# Swapping side chains against a DUF2771 protein

The surface in question is a patch of strands and loops, edged by a little helix, on a DUF2771 domain-containing protein from Streptomycetaceae. A 94-residue minibinder covers it, mainly with its second and third helices. All structures here are computed, so every binding effect is a prediction, not a measurement.

Target sequence: MKTRRPAALAGAAVLGALALTGCNIDKPTPIVTMVSGTTSVHTEAECYKDDGTIDEKKVDGCLNKTDGVTKLSVSEGGGFSIGVDKELADDGWVLLVDGKPQTQSPIKTTYYSGLRLSYGTPEKESEPLLVQVVQPDGKQGYRGIWSFKVAKK

Starting binder: GLSEEFRDAVEELRREHPDLDYRMFEDFKDDLEEKYEEYRKDPSPENRRALLEDIREDIRHFQAMIRDRPEYSGEGKERLLRFLEDLLREVERQ

Structure prediction before any mutation:
């Protein structure tokens, strides 16, 4: 009894470990790419709904999350650019820097360039800016939120 | 020229992957053309240097977008990335 049961348990543990290592992303979110000079980074959404609107109760958490977000370093006086998937361009996307929209209307292209770091005071130049891409859903909702930290080198 | 060579590479990719989205390829082409047309209005040495830097940045960004997106795959992707790298090196020599 003892010897036969331990072998079966060991086999199950191995199969479980293999199953975990074999996991794939079945429905990745759209990707946002950022580039500055020769440096590029990309991310999937912090929050995203592939069919519907992000729960309104969760939106503030999505917009305010700063730990673990992808970072981009930008040279002093340099710029960066943002590329998005077709889905975002079709819906029109909004660029936020520290929560403030950067254009008067949503952007309808897959590529937007000429962005520069802008700090409110010299003291804040040592802090990363929270740069976000927002995909609206209808008049009042959000379908996706992508977040980066962008900092001066 | 370079526009024809880019178009031919994209057409090959379209034949291999007709169901992929090609909006970002059109936006890349349009952005390059716009920058070149702005330069033609005032072709000073300073403006030429600025144009070349802008083109280099656009090419690098487009390479990154292609690399970041796994749906672009196969020999068409590799040919296009090689073309873009050759173009980048040619622009750097200017």
């Amino acid at each position: 009894m003892k010897t036969r049961r331990p072998a079966a348990l060991a086999g199950a543990a191995v199969l479980g470990a293999l199953a975990l290592t074999g996991c794939n992303i079945d429905k990745p979110t759209p990707i946002v790419t950022m580039v500055s000079g020769t440096t590029s980074v990309h991310t999937e959404a912090e929050c995203y709904k592939d069919d519907g609107t992000i729960d309104e109760k969760k939106v503030d958490g999505c917009l305010n999350k700063t730990d673990g977000v992808t970072k981009l370093s930008v040279s002093e006086g340099g710029g960066f650019s943002i590329g998005v998937d077709k889905e975002l361009a079709d819906d029109g996307w909004v660029l936020l820097v520290d929560g403030k929209p950067q254009t008067q209307s949503p952007i309808k292209t897959t590529y937007y360039s000429g962005l520069r770091l802008s700090y409110g005071t010299p003291e804040k130049e040592s802090e990363p800016l929270l740069v976000q891409v927002v995909q609206p859903d209808g008049k009042q909702g959000y379908r996706g939120i992508w977040s980066f930290k962008v900092a001066k080198k | 020229g370079l526009s024809e060579e880019f178009r031919d590479a994209v057409e090959e990719l379209r034949r291999e992957h007709p169901d992929l989205d090609y909006r970002m390829f059109e936006d890349f082409k349009d952005d390059l053309e716009e920058k070149y047309e702005e330069y033609r209005k005032d072709p000073s040495p300073e403006n030429r240097r600025a144009l070349l830097e802008d083109i280099r940045e656009d090419i690098r960004h487009f390479q990154a977008m292609i690399r970041d997106r796994p749906e672009y795959s196969g020999e068409g992707k590799e040919r296009l990335l090689r073309f873009l790298e050759d173009l980048l090196r040619e622009v750097e020599r200017q």

Each design makes one or two swaps in the parent, the best binder so far, and is compared with it.

## Design 1

Problem: What do D21L and R69Q, both in binder loops, do together?

Solution: Predicted binding is far weaker. In the parent, D21 rests against target K86, while R69 hydrogen-bonds to target I31 and T33 and forms a salt bridge with D85. Both charges go, but with no reliable pose, neither swap can be singled out.

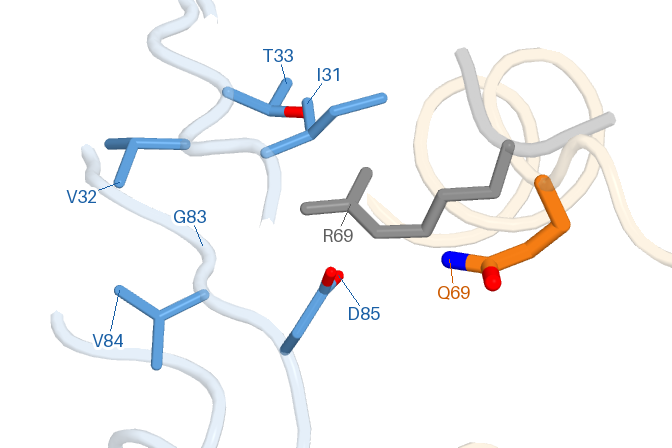
R69Q overlaid on the parent's pose near target I31, T33 and D85, with the old side chain gray, the new orange and target residues blue. The close-ups each come from a single predicted structure, whose polar contacts are dashed; the description keeps to bonds found in a majority of the models.

## Design 2

Problem: How does D27N in helix 2 fare alongside H61T in helix 3?

Solution: The predicted effect is strongly negative. D27 hydrogen-bonds to target T110, which asparagine only grazes. H61 spans target T33, V35, S81 to G83 and Y111, whereas the smaller threonine reaches just S81. The binder shifts, and either loss could be responsible.

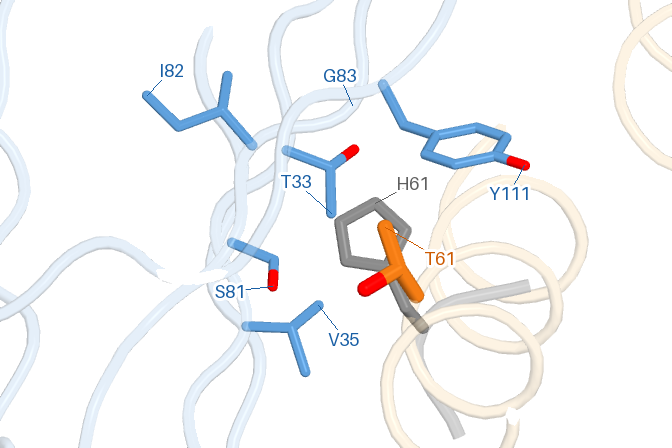
H61T beside target V35, S81 and Y111.

## Design 3

Problem: What follows from D68T and R69N, where helix 3 ends?

Solution: Predicted binding is weaker. Threonine still touches target H42 but loses aspartate's hydrogen bonds to it and T33. Asparagine, short and neutral, gives up arginine's salt bridge and merely brushes target D85. New contacts elsewhere apparently do not compensate.

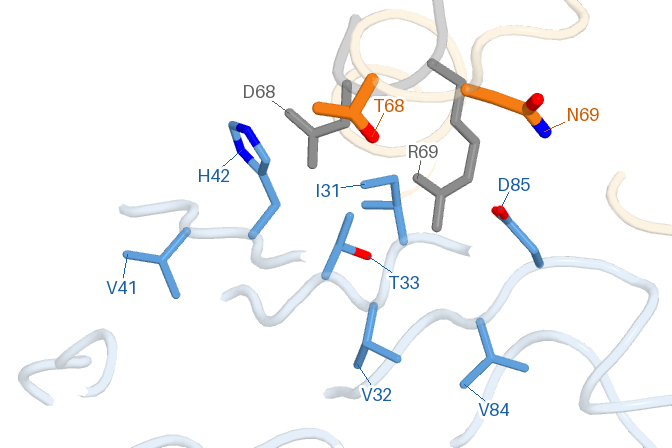
D68T and R69N near target T33, H42 and D85.

## Design 4

Problem: Does reversing a helix 3 charge with R56E matter?

Solution: The predicted effect is neutral, and the parent stays. Neither side chain makes steady contact with the target, which probably explains the tolerance.

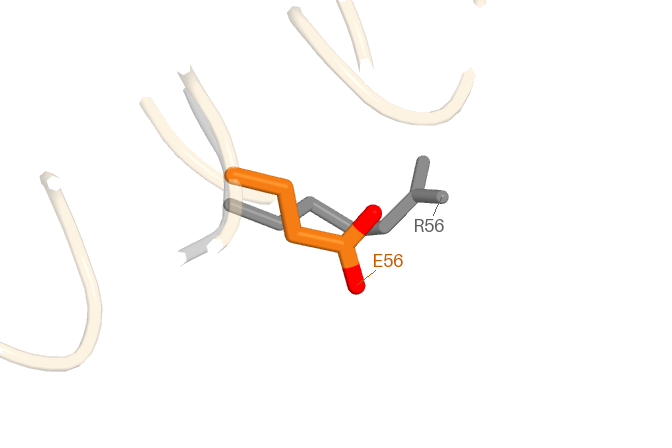
R56E, with no target residue close enough to draw.

## Design 5

Problem: What happens with D19H in a loop and D58N in helix 3?

Solution: Predicted binding is stronger, and both swaps carry forward. Position 19 has no steady target contact either way. D58 hydrogen-bonds to target Y111, while asparagine only skims S81, Y111 and S113. The binder shifts, and its M24 gains packing on target G83 and Y111 plus a backbone hydrogen bond to T110. That reseating may explain the gain, but neither swap can claim it alone.

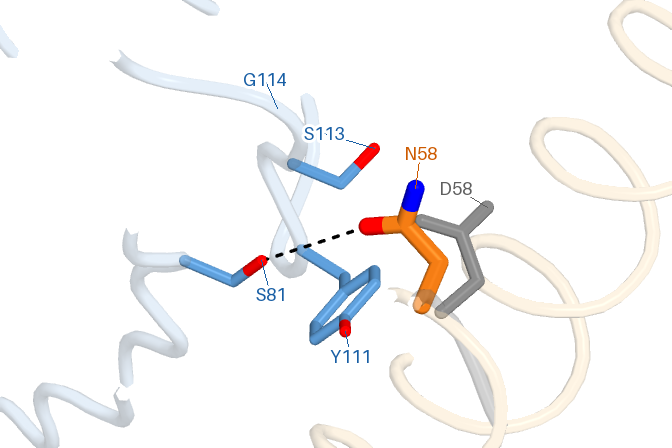
D58N near target S81, Y111 and S113, with the old binder overlaid on the new pose.

## Design 6

Problem: How do H61Y and D68M, both in helix 3, play out?

Solution: The predicted effect is strongly negative. H61 now hydrogen-bonds to target S81 and the G37 backbone, and D68 to target S40 and H42. Tyrosine may be too bulky, and methionine cannot replace those polar bonds, but no dependable pose emerges to check either idea.

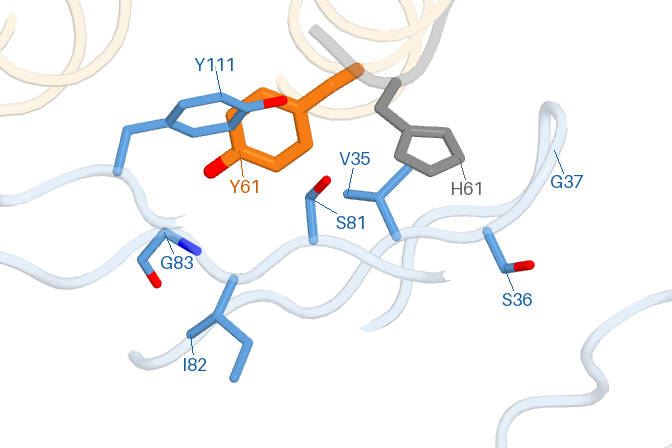
H61Y overlaid on the parent's pose near target V35, G37 and S81.

## Design 7

Problem: What does D27N do by itself?

Solution: It makes predicted binding weaker. Asparagine keeps the packing on target T109 but loses both hydrogen bonds to T110, and binder M24 slips off target G83 and Y111. Aspartate's two charged oxygens may hold this loop more dependably than an amide.

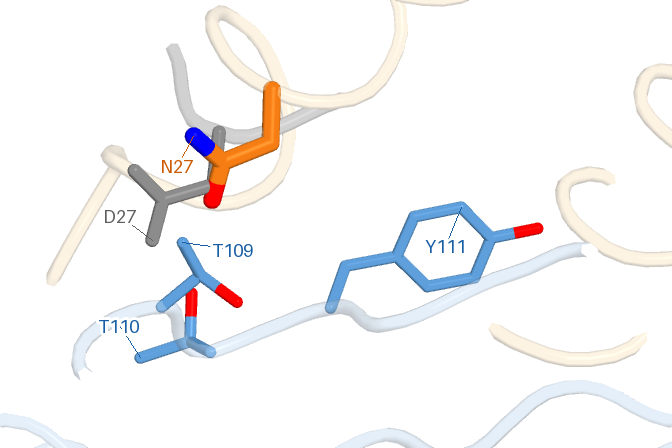
D27N beside target T109, T110 and Y111.

## Design 8

Problem: How does the binder respond to M24E in helix 2?

Solution: Predicted binding is much weaker. Methionine lies against target G83 and Y111, and the glutamate version finds no trustworthy pose. Burying a charge in place of that nonpolar chain is probably costly.

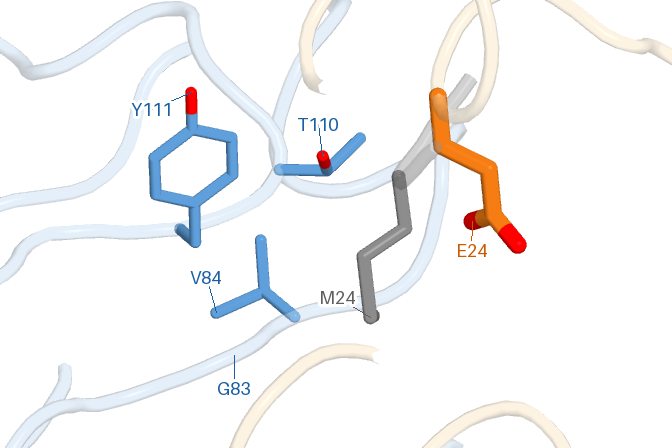
M24E near target G83, V84, T110 and Y111.

## Design 9

Problem: What comes of pairing N58Y in helix 3 with R69Q?

Solution: The predicted effect is large and negative. N58 sits lightly against target S81, Y111 and S113, where a ring might crowd it, and glutamine cannot keep R69's salt bridge to target D85. The pose is too uncertain to separate these causes.

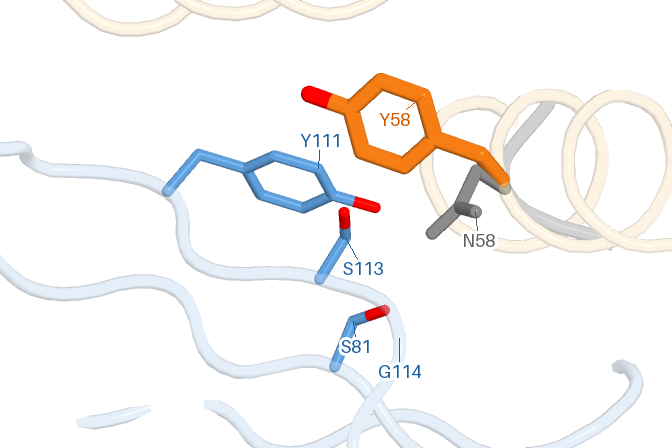
N58Y overlaid on the parent's pose near target S81, Y111 and S113.

## Design 10

Problem: What about the charge reversal D68R?

Solution: Predicted binding is far weaker. Arginine abandons the hydrogen bonds to target S40 and H42, reaching for I31 and a salt bridge with D85. The binder shifts, and its M24 loses contact with target Y111 and its bond to T110. The new bridge seems to cost the fit elsewhere.

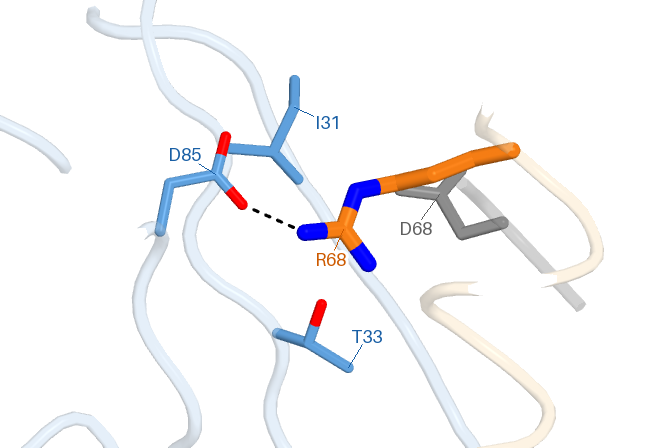
D68R near target I31, T33 and D85, with the old binder overlaid on the new pose.

## Design 11

Problem: What does the added hydroxyl of F62Y do in helix 3?

Solution: Its predicted effect is strongly negative. Phenylalanine packs against target Y111, whereas tyrosine hydrogen-bonds to T110. The pose moves, and binder M24 loses its hold on target G83, T110 and Y111. Satisfying the hydroxyl plausibly disrupts better packing.

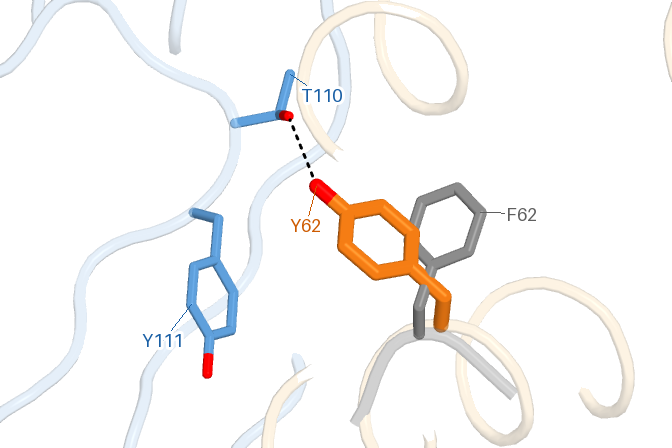
F62Y beside target T110 and Y111, with the old binder overlaid on the new pose.

## Design 12

Problem: Does E12G in helix 1 change anything?

Solution: Predicted binding is stronger, so G12 joins the parent. Neither residue steadily touches the target, and binder M65 even loses contact with target V35. The contacts do not explain this gain.

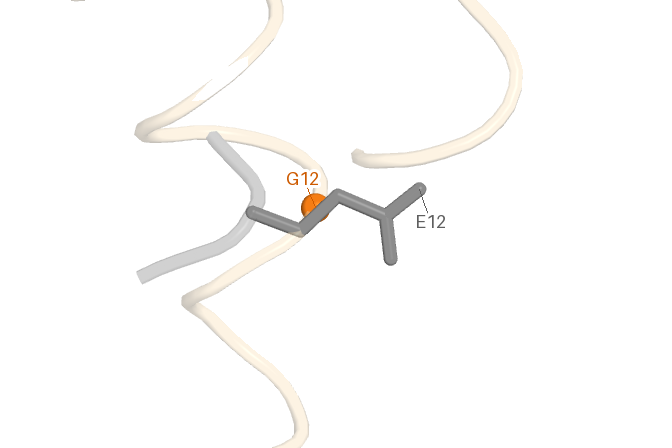
E12G, with no target residue within drawing range.

## Design 13

Problem: How does D27N fare with R69W?

Solution: Predicted binding is much weaker. This time asparagine keeps its hydrogen bonds to target T110, so the amide can make them. Tryptophan trades arginine's links to target I31, T33 and D85 for packing on G83, while binder M24 loses G83, V84 and Y111. R69W is a suspect, though it is not tested alone.

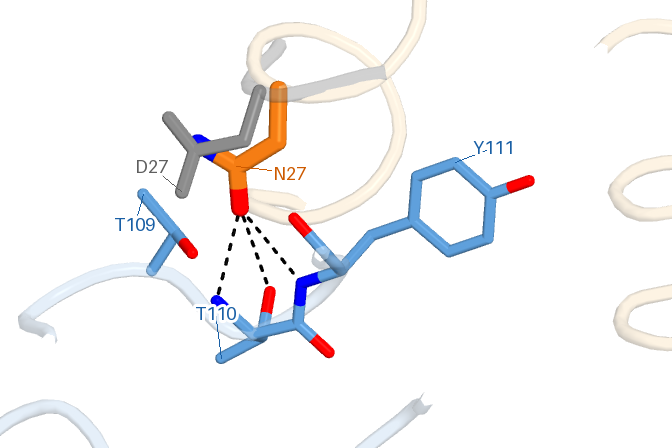
D27N beside target T109, T110 and Y111, with the old binder overlaid on the new pose.

## Design 14

Problem: What is the effect of D31T in helix 2?

Solution: The predicted effect is positive, and T31 is kept. Aspartate's hydrogen bond to target S113 gives way to threonine packing on Y111, and binder M65 gains contact with target V35, S81 and I82. This packing appears to outweigh several losses, including binder D54's salt bridge to target R116.

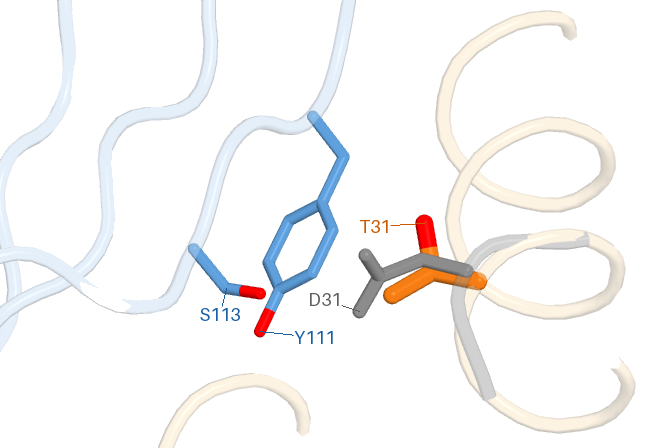
D31T near target Y111 and S113.

## Design 15

Problem: Where does R23N in helix 2 lead?

Solution: Predicted binding is essentially unchanged, and the parent stays. Asparagine loses the salt bridge to target D90 but touches K86 and keeps the backbone hydrogen bond to T110. That bridge looks dispensable.

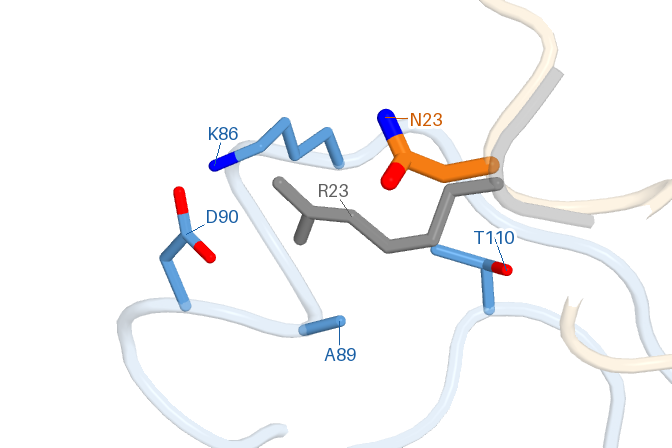
R23N near target K86, D90 and T110.

## What the target wants

The best binder is design 14, carrying E12G, D19H, D31T and D58N. Its modelled interface is confident, and its predicted binding is far stronger than the starting binder's.

Final binder: GLSEEFRDAVEGLRREHPHLDYRMFEDFKDTLEEKYEEYRKDPSPENRRALLEDIRENIRHFQAMIRDRPEYSGEGKERLLRFLEDLLREVERQ

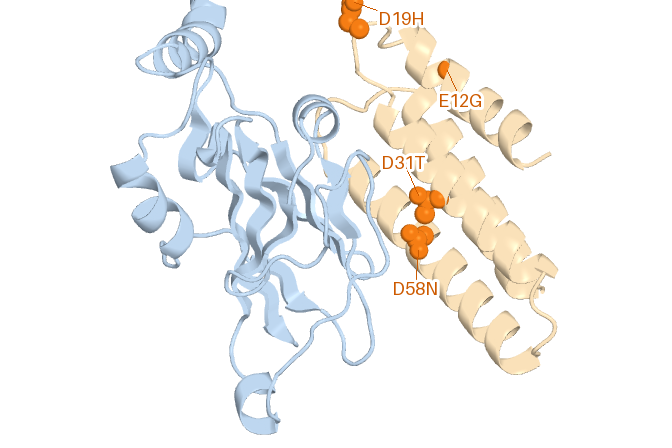
The final complex, with the target pale blue, the binder pale orange and side chains that differ from the start as orange spheres.

The predictions favor uncharged packing around target G83 and Y111. Binder M24 and M65 cover G83, while F28, T31, N58, F62 and M65 gather around Y111. Avoid glutamate at 24 and tyrosine at 62.

Around that center, they favor specific polar partners: binder D27 for target T110, H61 for G37 and S81, D68 for S40 and H42, and R69 for T33 and D85. Avoid asparagine at 27 and arginine at 68. Keep H61 and R69 too, though they are only tested in paired swaps. Binder positions 23 and 56 look more forgiving, and a new salt bridge or hydrogen bond seems a poor trade when it dislodges M24.